# Editing a minibinder against PTS sugar transporter subunit IIA

The target was PTS sugar transporter subunit IIA from a candidate division KSB1 bacterium: MRLSEYLSESLILLDLNTESKTEAFRAMVSTLAHENMISEPHTFLKEVIAREEIEPTCVGHGIALPHARTQCVDRPVIIIARTKRGIPFTPIPKDRVHLIFMMGTPADAPNLYLQLLSQLCRLLHNGAFREQLLTATTSQEVLQLLSQEPECANMSLAAA

The starting design was an 87-residue minibinder: MSKKEYKKDMLELLKRLEKNHKKFEKELEDDEEVKEFKKTRDKFEEELEDDDDDESDEELDQKMAQIMYNADELFIKYRKKKKKKKQ

Backbone model:
Amino acid sequence: MRLSEYLSESLILLDLNTESKTEAFRAMVSTLAHENMISEPHTFLKEVIAREEIEPTCVGHGIALPHARTQCVDRPVIIIARTKRGIPFTPIPKDRVHLIFMMGTPADAPNLYLQLLSQLCRLLHNGAFREQLLTATTSQEVLQLLSQEPECANMSLAAA
Amino acid sequence: MSKKEYKKDMLELLKRLEKNHKKFEKELEDDEEVKEFKKTRDKFEEELEDDDDDESDEELDQKMAQIMYNADELFIKYRKKKKKKKQ
Repeated sequence: MRLSEYLSESLILLDLNTESKTEAFRAMVSTLAHENMISEPHTFLKEVIAREEIEPTCVGHGIALPHARTQCVDRPVIIIARTKRGIPFTPIPKDRVHLIFMMGTPADAPNLYLQLLSQLCRLLHNGAFREQLLTATTSQEVLQLLSQEPECANMSLAAA
Repeated sequence: MSKKEYKKDMLELLKRLEKNHKKFEKELEDDEEVKEFKKTRDKFEEELEDDDDDESDEELDQKMAQIMYNADELFIKYRKKKKKKKQ
């Protein structure tokens, strides 16, 4: 499983300019709605906010994983936002977030959620990878970084 | 990143999350799923502190993801119980 399988250029927001996490969530859910990725955007937004209020999803290194297991999707959805200014996710200064990976997964497919979360944990512990995401200049560059599988090695070199 | 650095980063994350896990542990102390969650989390914490453990990075990632997933379920139970108390 690869995160890039659930993303497109339109689901990567390289220059999010919102002041709060709630505003960020609204912008990200609005994008999902405009891309026809979710069936009930207001419900999904409420679910993500409700989950975040129980335990902030900032996981260190300037990264947050807001999410909900939801009836609003038939398959996993992922949207990524980057913010140069950073967004406070808690009153603690070190919890300022610059990369947001928002996920929605079907409530009856726990294995898919686990696989996506496992992939994110691996990626997030790689400092060089995080720096590449923060300095990428195009959504295509971000998609390539997130593939984790060498597209060139599998497709270009094996062009049989 | 070396295996030792990887485990250290993961242990920091686990300890950060553990503070919040105690919310549902206190409220749901007799719940069997909560008891099993504590056992699993405490065992994983020990594995992360053990330099001799030879688990792959993928196995560590899967265990962390499972802990985060299970905690989400327990937070839902916690929120429902807290909501009932307000009524």

The site combined a helical face of the target, from P110 to H125, with a neighboring stretch from R51 to H61 and the strand residues H67 and R69. The binder's helix 1 lay against target H125, V59 and E55, while its helix 3 ran from target R122, across L117 and L114, to I54.

Structures and the effects of edits on binding were all computed, not measured. Each mutant was made from and compared with the best design up to that point, called the parent.

## Around target H125 and C121

The first mutant combined D to S at position 9, L to G at position 13 and F to Q at position 75, and its predicted binding was much weaker. In the parent, binder D9 had rested against target H125, L13 against target V59, and F75 against target I54 and E55. The mutant could not be placed reliably. Losing two hydrophobic side chains and putting a flexible glycine in helix 1 were plausible causes.

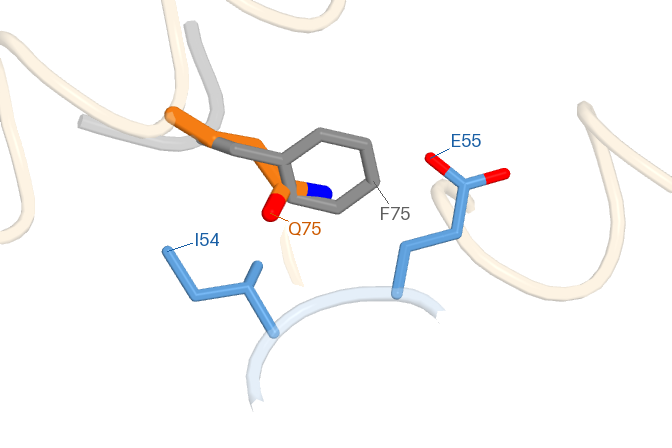
F to Q at position 75, overlaid on the parent's pose near target I54 and E55, with the old side chain gray, the new one orange and target residues blue. Each close-up shows one of several predicted models, with close polar atoms joined by dashes; only those that persist from model to model count as bonds in the text.

On its own, D to S at position 9 was computed to be favorable. Binder S9 stayed against target H125 and added a hydrogen bond to it, suggesting that a small hydroxyl suited the histidine better than a carboxylate. This mutant became the parent, and it pointed to position 13, position 75 or both as the source of the earlier loss.

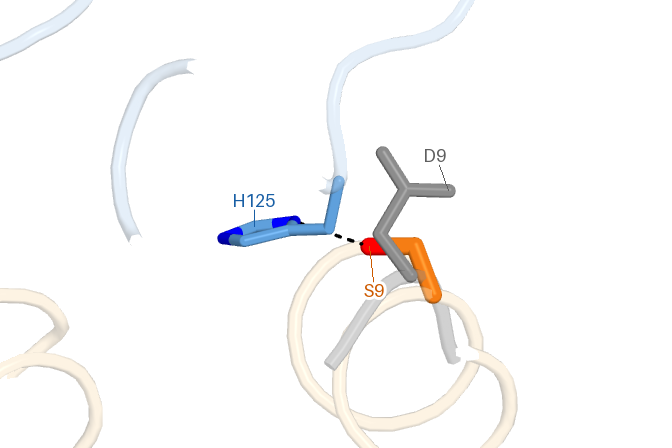
D to S at position 9 beside target H125, with the old binder overlaid on the new pose.

Combining S to G at position 9, E to D at position 58 and M to Q at position 64 gave a much poorer predicted binder. Binder G9 lost hold of target H125, and D58 gave up a marginal contact with target A153. Binder Q64 still met target C121 and also reached L124, but the pose shifted. The missing hydroxyl or the polar amide on a nonpolar patch could each have contributed.

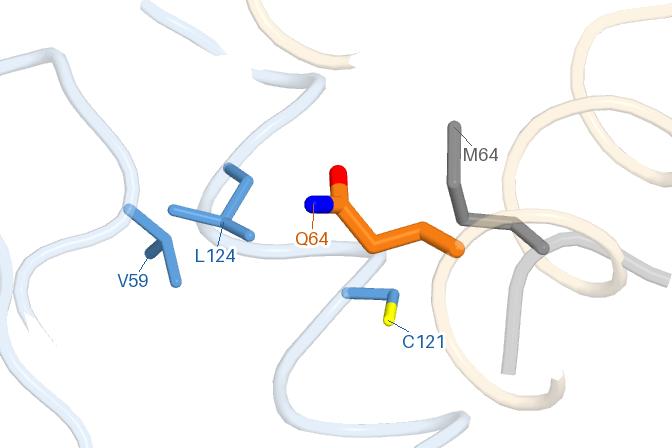
M to Q at position 64, with target V59, C121 and L124.

## Along helix 3

The next mutant carried A to L at position 65, Y to K at position 69 and D to Q at position 72, a set predicted to be very harmful. Binder A65 had fitted against target L117 and S118. Binder Y69 had lain among target P110, Y113 and L114 and hydrogen-bonded to target R69, while binder D72 had formed salt bridges with target R51 and R69 and a hydrogen bond with H67. No dependable complex emerged. Leucine may have crowded the interface, and adding a positive charge while removing a negative one probably suited the target's arginines poorly.

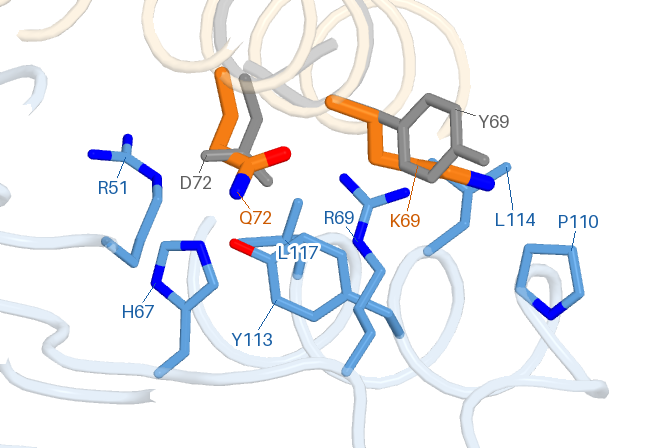
D to Q at position 72 and Y to K at position 69, overlaid on the parent's pose near target R51, H67, R69 and Y113.

With D to P at position 61, predicted binding was much weaker. Binder D61 had leaned on target R122, and proline touched C121 and H125 as well. However, the binder shifted, and its S9 lost the hydrogen bond to target H125. Proline lacks the backbone NH that a helix uses for hydrogen bonding, so it may have distorted the early part of helix 3.

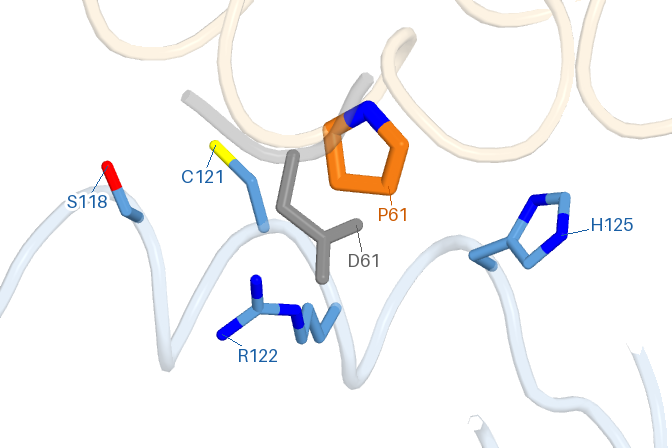
D to P at position 61, with target S118, C121, R122 and H125.

## The target's I54 to H61 stretch and the adjoining helical face

Changing R to E at position 16 made a much better predicted binder, which became the parent. Binder R16, in helix 1, had formed a salt bridge with target D95, whereas E16 settled against target G60. The shorter, acidic side chain may have fitted this loop better, although the contacts did not explain the size of the gain. A salt bridge in a model was evidently no proof that a residue should stay.

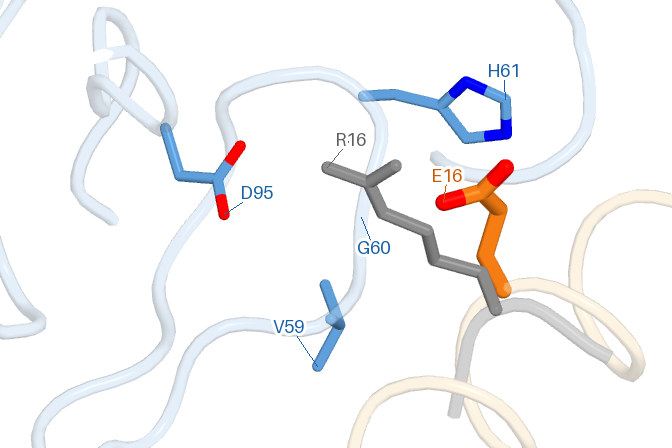
R to E at position 16, with target V59, G60, H61 and D95.

The edit R to Y at position 79 was predicted to be harmless but offered no gain, so the parent stayed. Both side chains lay against target I54 from the far end of helix 3. Arginine's aliphatic stem and tyrosine's ring probably gave the isoleucine similar cover.

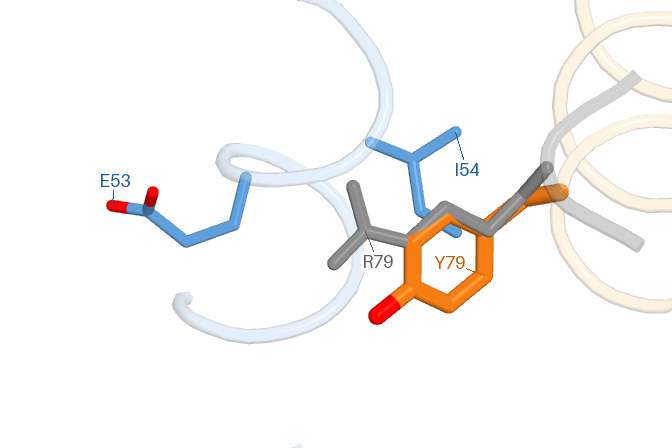
R to Y at position 79, with target E53 and I54.

Together, A to M at position 65, Q to N at position 66 and I to Y at position 76 were computed to be strongly unfavorable. Binder A65 had sat against target L117 and S118, Q66 had touched target L114, and I76 had grazed target I54 and R69. The mutant's placement was too uncertain to interpret. Both mutants that enlarged position 65 had now fared badly, suggesting a tight space, though neither isolated that edit.

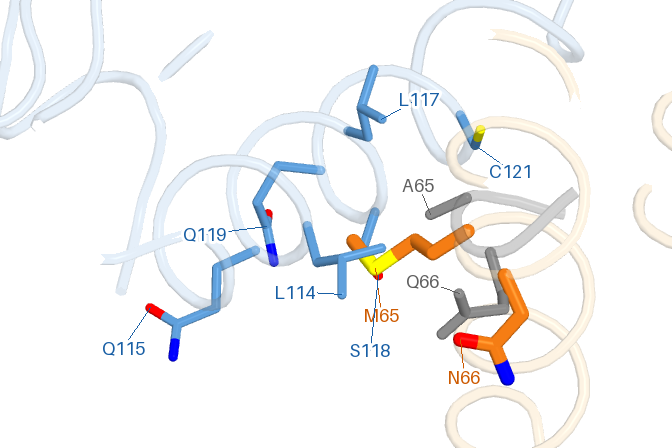
A to M at position 65 and Q to N at position 66, overlaid on the parent's pose near target L114, L117 and S118.

A mutant with E to Q at position 5, L to F at position 17 and N to Q at position 20 had stronger predicted binding and became the parent. Position 5 made no lasting target contact in either form, and binder F17 lay on target V59 as leucine had. Binder Q20 traded asparagine's hydrogen bond to the target C58 backbone for contact along C58, V59 and G60. The unedited binder H21 gained hydrogen bonds to that backbone and to target E55. Helix 1 may thus have fitted the loop more closely, but no single edit could be credited.

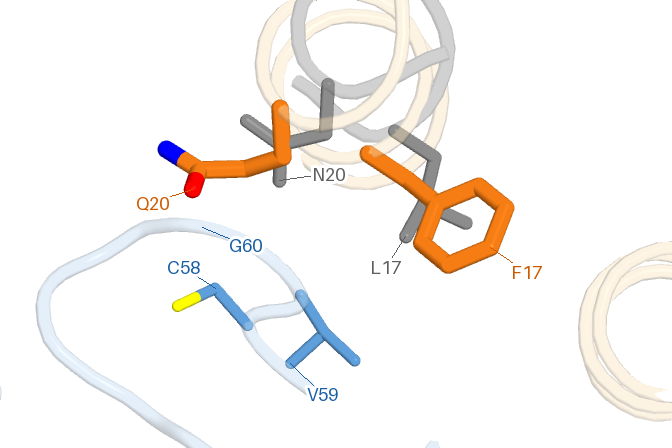
N to Q at position 20 and L to F at position 17, with target C58, V59 and G60.

After Q to M at position 62, predicted binding was essentially unchanged. Binder Q62 had only brushed target S118, while methionine lay against both S118 and L114. Extra nonpolar contact on this flank of helix 3 apparently added little, and the edit was not kept.

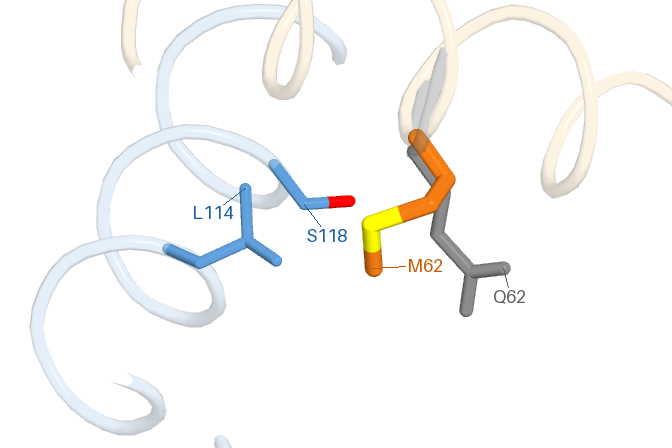
Q to M at position 62, with target L114 and S118.

Shortening E to D at position 12 was computed to be neutral. A glancing contact with target H61 became a hydrogen bond, but the parent was retained. Polar groups must give up water to pair with each other, which may have cancelled the benefit.

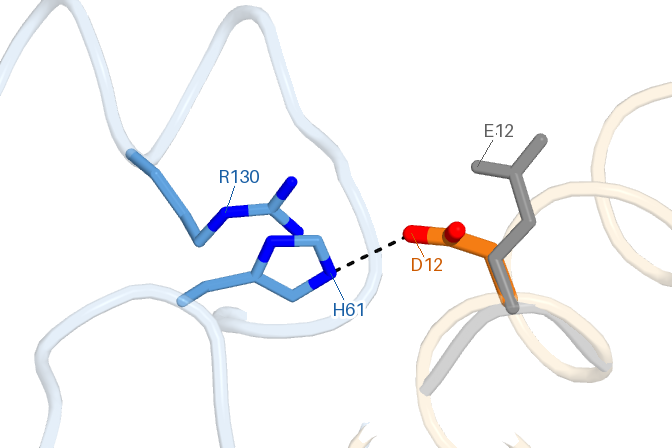
E to D at position 12, with target H61 and R130.

The combination of M to F at position 10, E to Y at position 16 and E to R at position 73 was a far poorer predicted binder. Binder M10 had contacted target H125, E16 had contacted target H61, and E73 had formed a salt bridge with target R69. No trustworthy bound arrangement was found. The new arginine probably repelled target R69, though either new ring might also have crowded the interface.

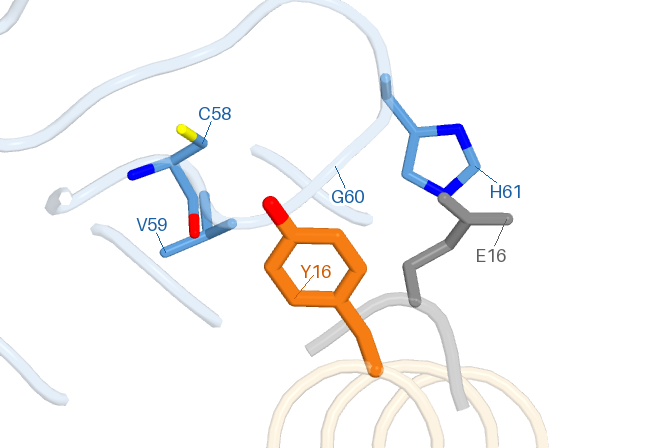
E to Y at position 16, with target C58, V59, G60 and H61.

## The outer turns of helix 1

Exchanging K to R at position 23 left predicted binding about the same, and the parent stood. Neither side chain engaged the target consistently, and the positive charge was preserved, so the interface presumably felt little difference.

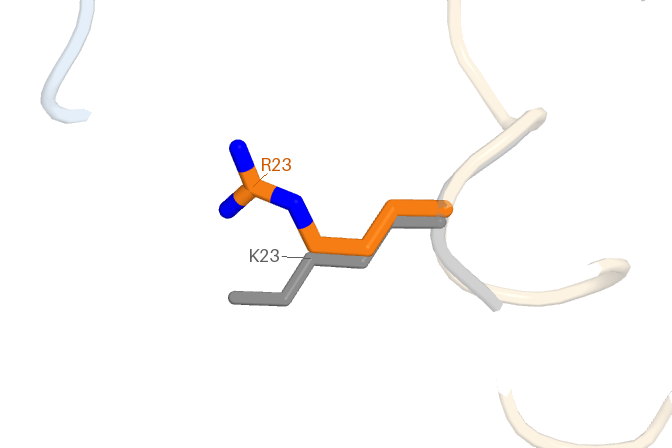
K to R at position 23, with no target residue near enough to draw.

The edit K to L at position 3 was predicted to be harmless and was not adopted. Neither residue held a target contact. Nearby, binder M1 lost touch with target N126, suggesting that this terminal contact mattered little.

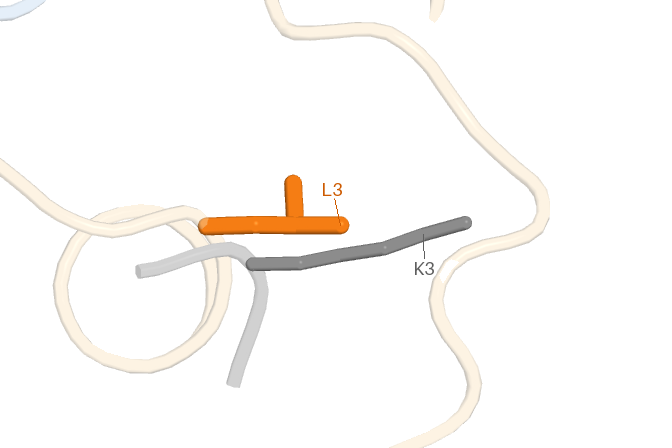
K to L at position 3, with no target residue within drawing range.

For Y to Q at position 6, predicted binding was weaker. Binder Y6 had both rested on and hydrogen-bonded to target H125, and glutamine kept the contact without the bond. Binder M68 also parted from target C121, and binder Y69 lost its hydrogen bond to target R69. The tyrosine at position 6 may therefore have helped seat both helices.

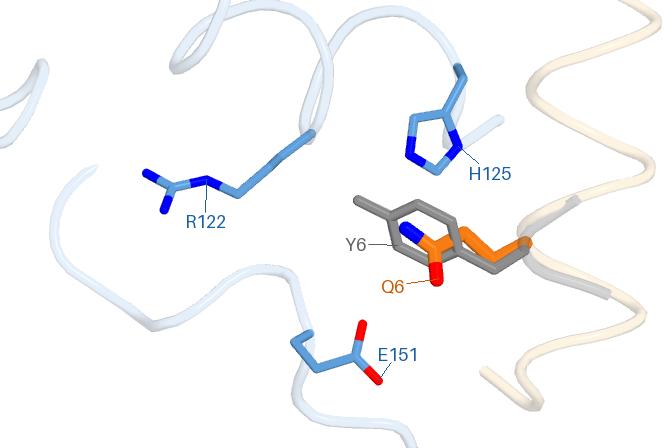
Y to Q at position 6, with target R122, H125 and E151.

## The patches at target C121 and I54

Making L to F at position 13, S to T at position 56 and R to Y at position 79 produced a comparable predicted binder, which did not replace the parent. Binder F13 kept leucine's contact with target H125 and extended to C121 and L124, while binder M68 lost target C121, so one contact may simply have replaced another. Binder loop position 56 remained uninvolved, and Y79 met target I54 as arginine had.

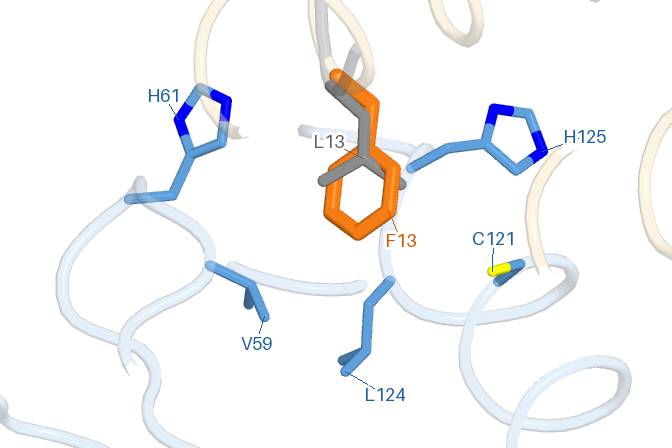
L to F at position 13, with target C121, L124 and H125.

Tried alone in the current parent, R to Y at position 79 was again computed to be neutral and was left out. Contact with target I54 persisted, supporting the idea that this position did not depend on charge.

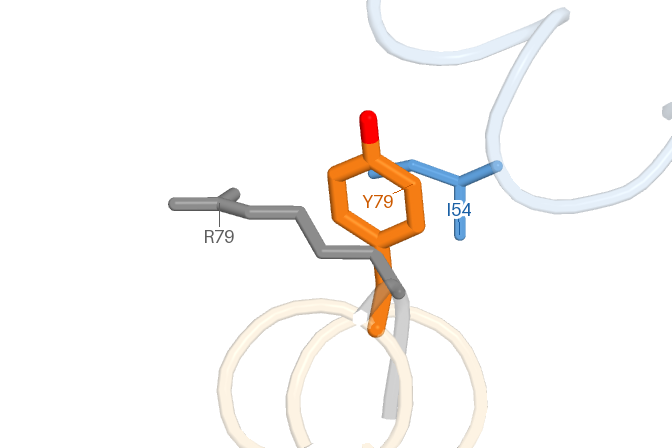
R to Y at position 79 beside target I54.

Changing M to Y at position 64 was predicted to be harmful. Tyrosine kept methionine's contact with target C121 and added H125, but binder M68 lost its own contact with target C121. Along with the earlier glutamine mutant, this suggested that a flexible, nonpolar side chain fitted here better than one with a polar tip.

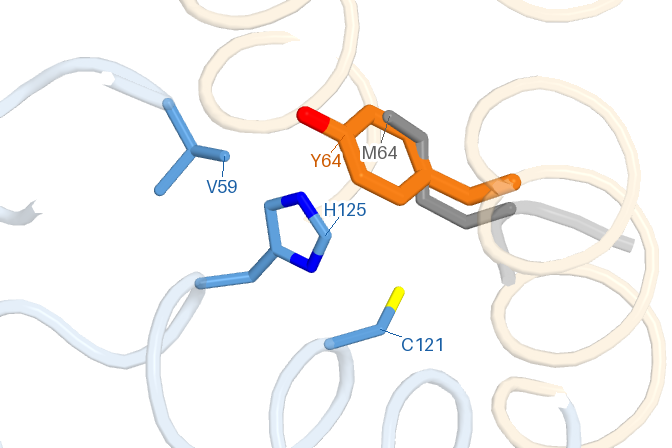
M to Y at position 64, with target V59, C121 and H125.

## The whole interface

The best design carried E to Q at position 5, D to S at position 9, R to E at position 16, L to F at position 17 and N to Q at position 20, all in helix 1. It was a much better predicted binder than the starting design, with a confidently modelled interface.

Its sequence was: MSKKQYKKSMLELLKEFEKQHKKFEKELEDDEEVKEFKKTRDKFEEELEDDDDDESDEELDQKMAQIMYNADELFIKYRKKKKKKKQ

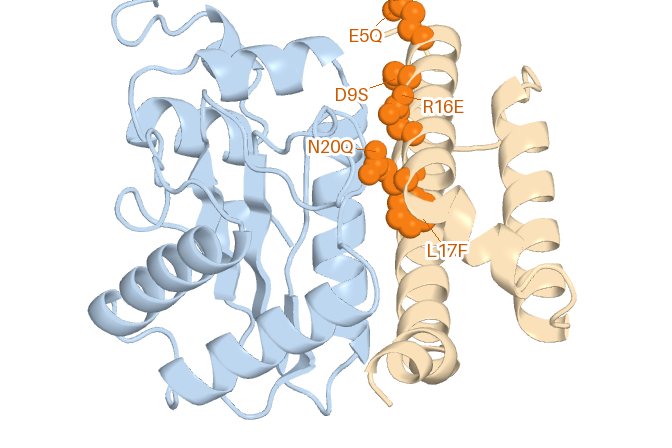
The final complex, with the target pale blue, the binder pale orange and side chains that differ from the start shown as orange spheres.

On helix 1, the predictions favored surrounding target H125 with hydroxyl-bearing side chains at binder positions 6 and 9, tyrosine and serine respectively, backed by nonpolar M10 and L13. Along the target loop from E55 to H61, they strongly favored glutamate over arginine at binder position 16. They also favored binder F17 and Q20 beside H21, although those two edits were only tested as a set with Q5.

On helix 3, the predictions favored keeping the starting chemistry: flexible, nonpolar M64 and M68 near target C121, small A65 against target L117, aromatic Y69 near target Y113, and acidic D72 and E73 facing the target's arginines. Support for positions 65, 69, 72 and 73 came from combined edits, and support for position 68 from contacts alone. Position 79 accepted either arginine or tyrosine against target I54.

The clearest things to avoid in the binder, by these predictions, were proline at position 61, glutamine at position 6 and tyrosine at position 64. Combined edits also cautioned against glycine in helix 1, bulk at position 65 and positive charge opposite target R51 and R69.